Target, the bacterial ATP-dependent Clp protease adapter protein ClpS: MSQESDHGSGDGLALQEAQPKVKRPPLYKVMLLNDDFTPMEFVVHVLMLFFGMNEEKATQVMLHVHTRGVGVCGVFSKDVAETKVQQVNAHARQNQHPLLCTMEEA

Starting minibinder: MSEEEKLEEKLIEKILNVLKKIKERNSVSEEEIEELIELFEEIAENLPLKVLIRGYSIYQRKAPKDLGEEDRKKAREIMEKGRAIILSR

Folding the sequences together gives this model.
Amino acid sequence: MSQESDHGSGDGLALQEAQPKVKRPPLYKVMLLNDDFTPMEFVVHVLMLFFGMNEEKATQVMLHVHTRGVGVCGVFSKDVAETKVQQVNAHARQNQHPLLCTMEEA
Amino acid sequence: MSEEEKLEEKLIEKILNVLKKIKERNSVSEEEIEELIELFEEIAENLPLKVLIRGYSIYQRKAPKDLGEEDRKKAREIMEKGRAIILSR
């Protein structure tokens, strides 16, 4: 048989391109948790350094963390969010602060 | 140096002096609680928010971390009241 079928055959031999890997990879929120011991200026510094905020915005986010217990620093791809979390936590520990950065799917 | 900058440095210096005494003695007195809270209040009334955050951050950084339980409660009182002042502006 030189061909699968002239009519009505499914597309059994012609595969569609691999189904799109479903959907775009999920995005992740990177967050800071409130604690009583990390200096407020250090939190402002972290927000400026790792998340690109200016001082005024970073102060607003820092105060939000204190009011709400948690604050979102940004939204990123999984790999970037993991890197941000690792960098912030490592930086906090190097400065002997208990500041905790975490992530969750947005 | 502006009058505002002079006041800032004066009040920050007072905070540092109280913390030095607390650290050297490794204890917190009721008078020191009142003094620090009054300093935070004076900063809040007369100086920009960033100066209040600076003073509070100095307290957070320099307060002794190995206090006994009674002194730890007093240090927590200072922290809680200072934060309330910041959040109320």

All structures and binding outcomes described here were predicted by a model, and none was measured.

## Step 1: Ala63 to Ile

Swapping Ala63 to Ile, in a loop of the binder, gave a predicted loss against the starting design. The alanine had no lasting contact with ClpS, yet the variant could not be placed on the target with confidence. The contacts did not explain the loss, and the starting sequence remained the working design.

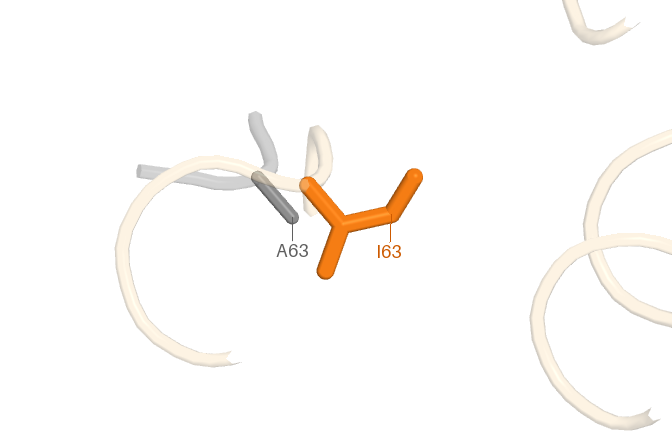
Ala63 to Ile, with the old side chain in gray and the new in orange; target residues, blue in these close-ups, are too distant to appear here. Each close-up shows one of several predicted models, with close polar atoms joined by dashes; the text counts only contacts that most of the models share.

## Step 2: Ile86 to Leu

Ile86 to Leu, in the binder's helix 4, was far inferior by the score and was dropped. Isoleucine had rested against target Met40, whereas leucine left no reliable binding arrangement. The two are equal in size and similarly hydrophobic, so the position of the branch probably mattered to the fit.

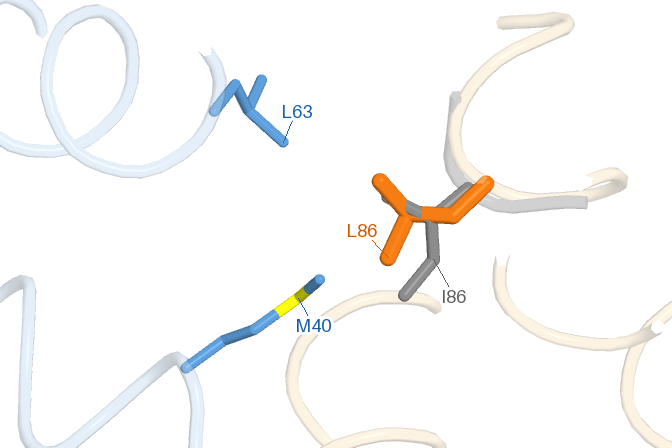
Ile86 to Leu, beside target Met40 and Leu63.

## Step 3: Arg61 to Pro

A large predicted loss followed the swap of Arg61 to Pro in the binder's helix 3, so arginine stayed. It had only grazed target Pro39 and Glu41, but with proline the whole complex became uncertain. Proline lacks the backbone NH that a helix needs and may have distorted this one.

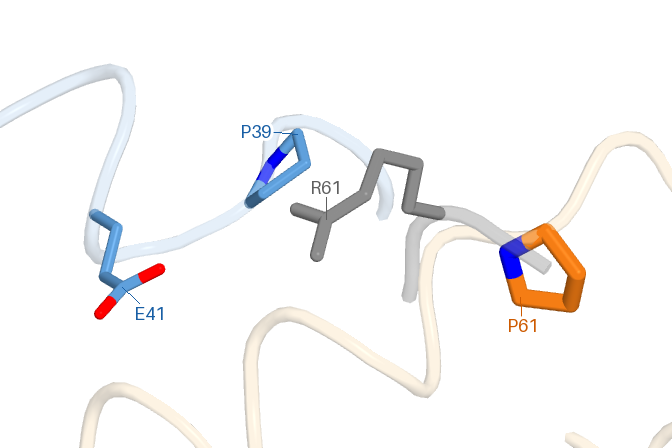
Arg61 to Pro, overlaid on the working design's pose near target Pro39 and Glu41.

## Step 4: Tyr56 to Ser

Changing Tyr56 to Ser in helix 3 was expected to reduce affinity sharply, and the swap was discarded. The tyrosine had lain against target Met40, and the serine variant had no dependable placement. A small polar side chain presumably could not cover the methionine as the ring had.

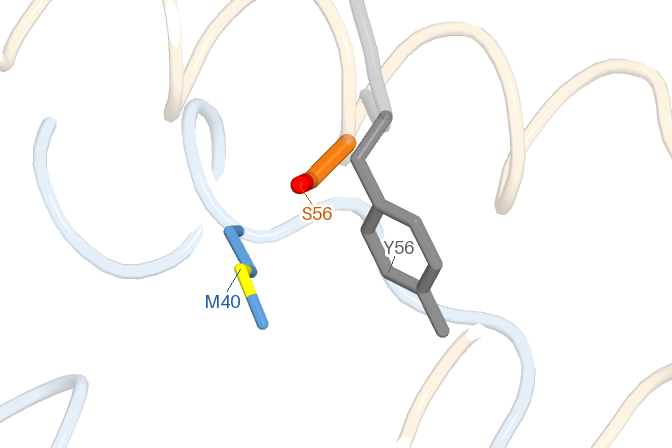
Tyr56 to Ser, next to target Met40.

## Step 5: Ser57 to Tyr

Ser57 to Tyr, in helix 3, scored far below the working design and was not kept. Serine had hydrogen-bonded to the backbone of target Met40 and Glu41 while sitting snugly against Glu41. With tyrosine, the model found no convincing complex, probably because a bulky ring could not fit so close to the target's main chain.

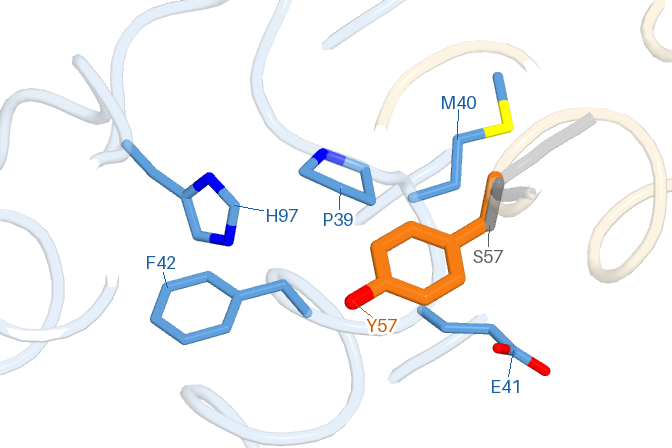
Ser57 to Tyr, overlaid on the working design's pose among target Pro39, Met40, Glu41, Phe42 and His97.

## Step 6: Arg54 to Val

The swap of Arg54 to Val in helix 3 brought a large predicted loss and was set aside. Arginine had leaned on target Glu41, and without it the binder's position was unclear. Valine likely lacked the reach, and perhaps the positive charge, that suited this acidic neighbor.

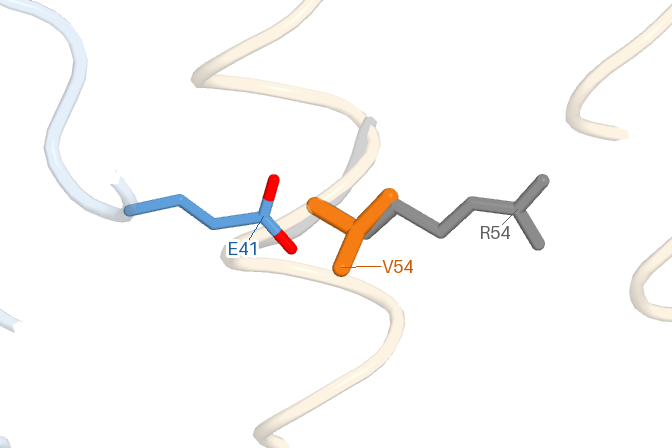
Arg54 to Val, superimposed on the working design's pose beside target Glu41.

## Step 7: Gln60 to Phe

By the score, Gln60 to Phe in helix 3 was far inferior, so glutamine was retained. It had touched target Pro39 and formed hydrogen bonds with the backbone of target Asp36, Thr38 and Met40. A phenyl ring cannot make those bonds, which plausibly explained why the variant had no trustworthy bound structure.

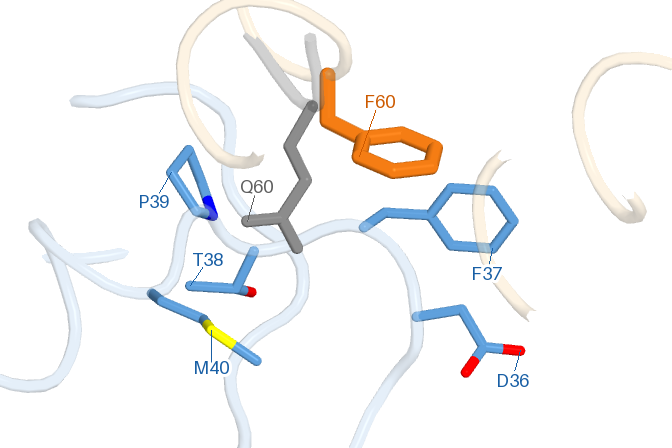
Gln60 to Phe, overlaid on the working design's pose along target Asp36 through Met40.

## Step 8: Arg54 to Tyr

Binder Arg54 to Tyr was expected to reduce affinity greatly, and the working design stood. The arginine's contact with target Glu41 gave way to an uncertain complex. Since a large ring fared poorly just as valine had, bulk alone seemed no substitute for a flexible, positively charged side chain.

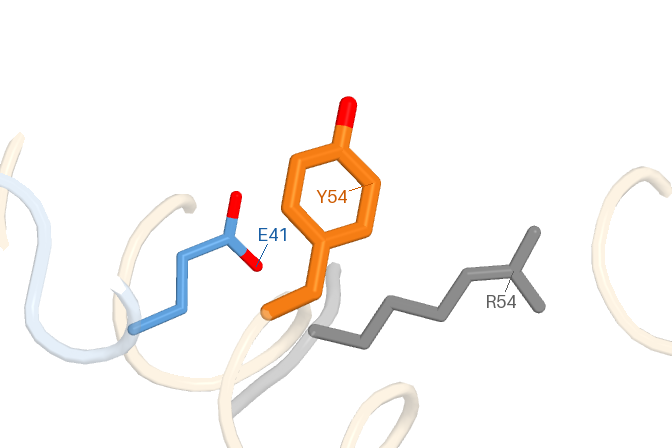
Arg54 to Tyr, with target Glu41.

## Step 9: Ser57 to Lys

Swapping binder Ser57 to Lys produced a large predicted loss, and serine stayed. Where serine had bonded to the backbone of target Met40 and Glu41, lysine allowed no credible placement, although its charge might have suited Glu41. Together with the tyrosine result, this suggested room for only a small residue.

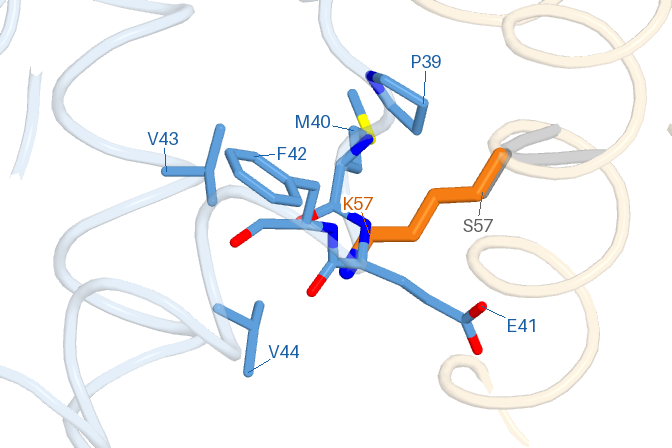
Ser57 to Lys, superimposed on the working design's pose by target Pro39 through Val44.

## Step 10: Tyr59 to Phe

Tyr59 to Phe, in helix 3, left the score about level and was not carried forward. Neither ring made a persistent contact with the target, so the hydroxyl appeared to matter little to the interface.

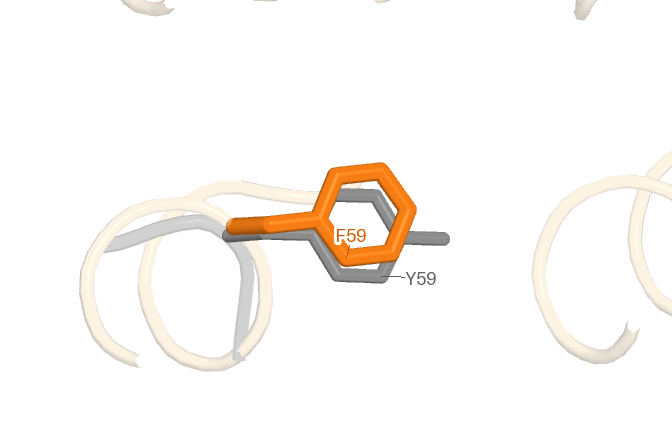
Tyr59 to Phe, with no target residue near enough to show.

## Step 11: Met79 to Arg

Met79 to Arg, in helix 4, was expected to enhance affinity and entered the working design. Methionine had simply rested on target Asp36. Arginine formed a salt bridge with that aspartate and lay against both it and target Phe37, suggesting that a long cationic side chain better matched this acidic loop.

Nearby, binder Arg83 gave up its own salt bridge to Asp36 and gained a hydrogen bond to the backbone of target His66. Binder Ser57 also came into contact with target Pro39.

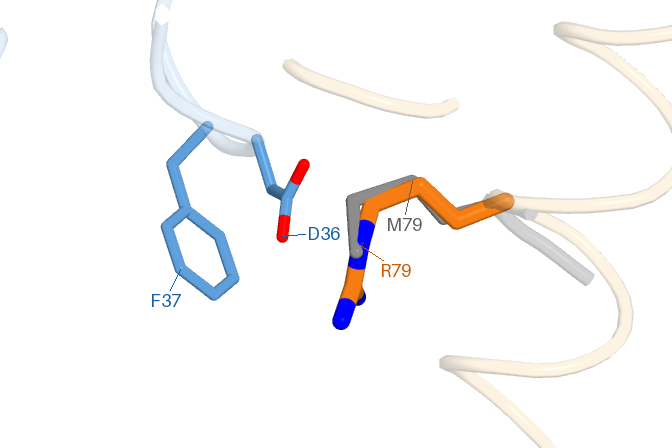
Met79 to Arg, beside target Asp36 and Phe37.

## Step 12: Lys50 to Glu

Against the working design, now carrying Arg79, Lys50 to Glu in helix 3 was far inferior by the score and was dropped. Lysine had lain against target Glu55 in a salt bridge, while the glutamate variant could not be positioned reliably. Repulsion between the two acids was a likely cause.

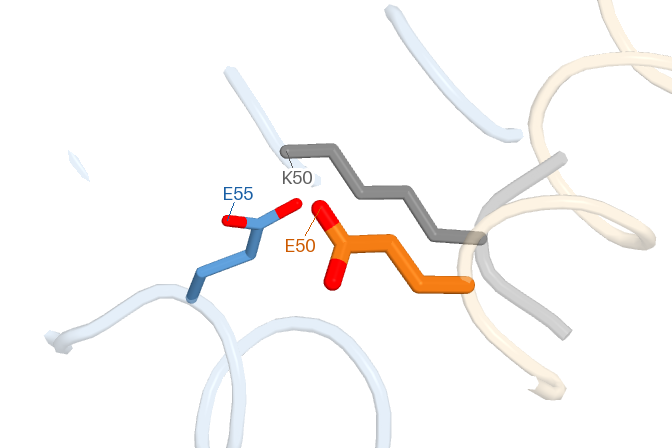
Lys50 to Glu, near target Glu55.

## Step 13: Tyr56 to Phe

A predicted gain came from binder Tyr56 to Phe, which joined Arg79 in the working design. Both rings pressed against target Met40, so the contacts did not reveal the reason, though a wholly nonpolar ring may have suited the methionine better. Binder Lys50 lost its packing and salt bridge with target Glu55, implying that this pairing was dispensable.

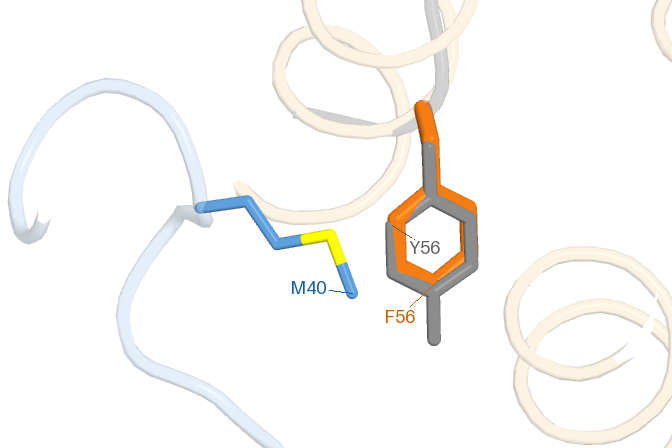
Tyr56 to Phe, alongside target Met40.

## Step 14: Arg83 to Lys

Predicted affinity hardly moved with Arg83 to Lys in helix 4, and arginine was kept. It had hydrogen-bonded to target His66, including the backbone. Lysine instead formed a salt bridge with target Asp36, and binder Lys50 regained its pairing with target Glu55. The two arrangements seemed to be of similar worth.

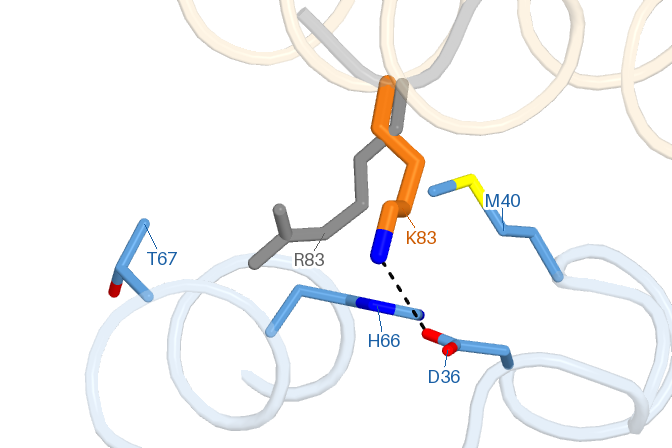
Arg83 to Lys, among target Asp36, Met40, His66 and Thr67.

## Step 15: Arg61 to Glu

Binder Arg61 to Glu was superior by the score and was carried forward with Phe56 and Arg79. Arginine had only brushed target Pro39, whereas glutamate settled against it, and binder Ile53 gained contact with target Glu41. Removing the long, positive arginine may have let helix 3 sit more comfortably.

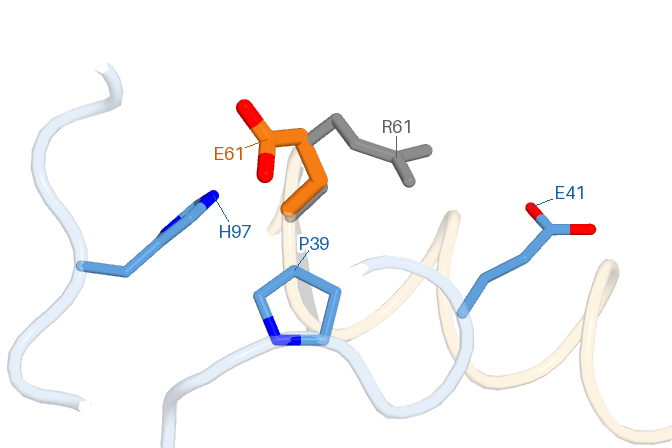
Arg61 to Glu, near target Pro39, Glu41 and His97.

## Step 16: Phe56 to Met

Changing binder Phe56 to Met caused a large predicted loss, so phenylalanine stayed. Methionine still met target Met40, but binder Gln60 lost its hydrogen bond to the backbone of target Asp36. Binder Glu61 and Leu87 also parted from target Pro39 and Thr67, respectively.

A regained salt bridge from binder Arg79 to target Asp36, which had lapsed in the working design, did not compensate, nor did packing of binder Arg83 against target His66. A rigid ring at position 56 seemed to support the surrounding interface.

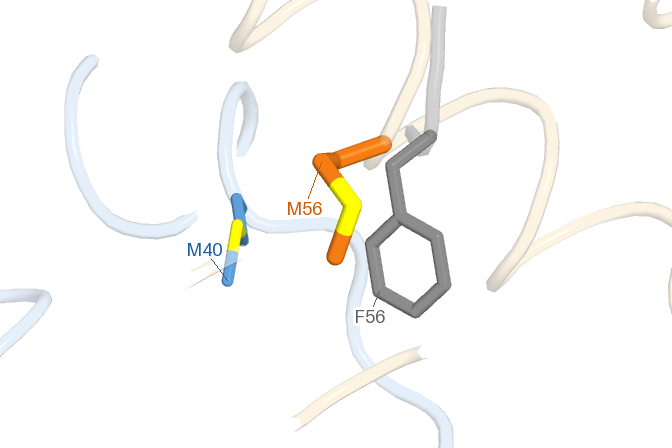
Phe56 to Met, with target Met40.

## Step 17: Glu61 to Met

Binder Glu61 to Met scored about the same as the working design and was not adopted. Glutamate had rested on target Pro39, which methionine only skimmed. The predicted gain in step 15 therefore probably owed more to removing arginine than to a negative charge or closer packing on the proline.

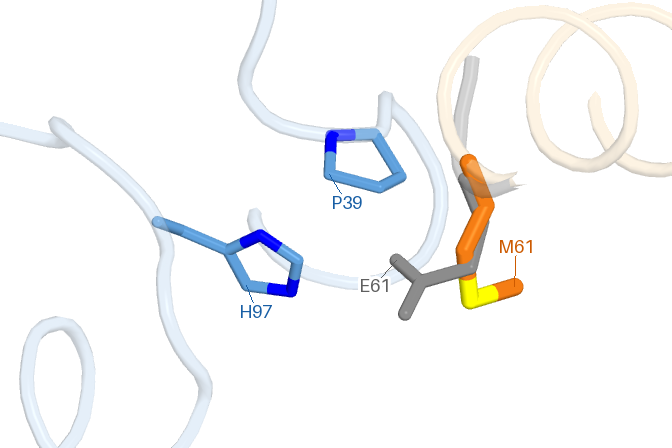
Glu61 to Met, beside target Pro39 and His97.

## Step 18: Asn26 to Gly

Asn26 to Gly, in a binder loop, made no appreciable difference to predicted affinity, and asparagine remained. Neither residue held a contact with ClpS, consistent with a position outside the interface.

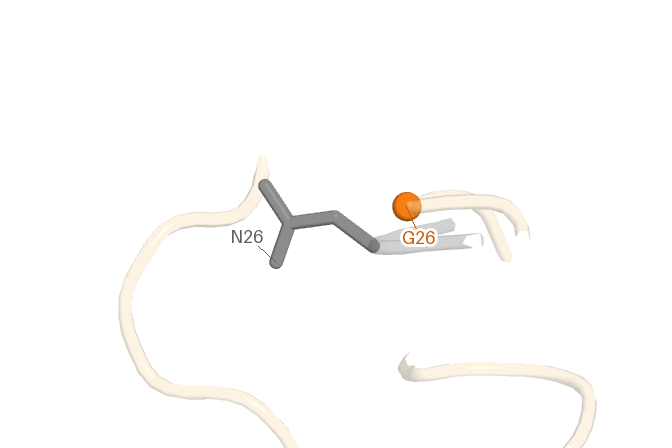
Asn26 to Gly, with no target residue close enough to draw.

## The resulting design

The best design overall combined Tyr56 to Phe, Arg61 to Glu and Met79 to Arg. It was far superior to the start by the score, and its interface was predicted with confidence.

Final sequence: MSEEEKLEEKLIEKILNVLKKIKERNSVSEEEIEELIELFEEIAENLPLKVLIRGFSIYQEKAPKDLGEEDRKKAREIREKGRAIILSR

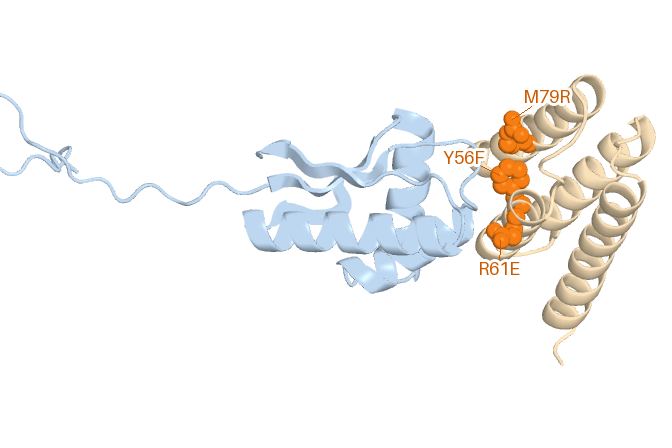
The final complex, with ClpS in pale blue, the binder in pale orange and the side chains that differ from the start as orange spheres.

## What ClpS wants from a binder

The predictions favored nonpolar packing around target Met40 by binder Ile53, Phe56 and Ile86, with Ile53 also reaching target Met62. Position 56 did best with an aromatic ring, phenylalanine above tyrosine, and position 86 preferred isoleucine to leucine. Alongside these, the binder's small Ser57 and polar Gln60 hydrogen-bonded to the target backbone between Asp36 and Glu41.

Basic binder residues were favored around this center: arginine at 54 by target Glu41, arginine at 79 by target Asp36 and Phe37, and either arginine or lysine at 83. At binder position 61, however, glutamate or methionine was preferable to arginine.

On the binder, the predictions argued against bulk at 57, a nonpolar ring at 60, serine or methionine at 56, valine or tyrosine at 54, isoleucine at 63, proline at 61 within the contact helix, and an acid at 50 facing target Glu55.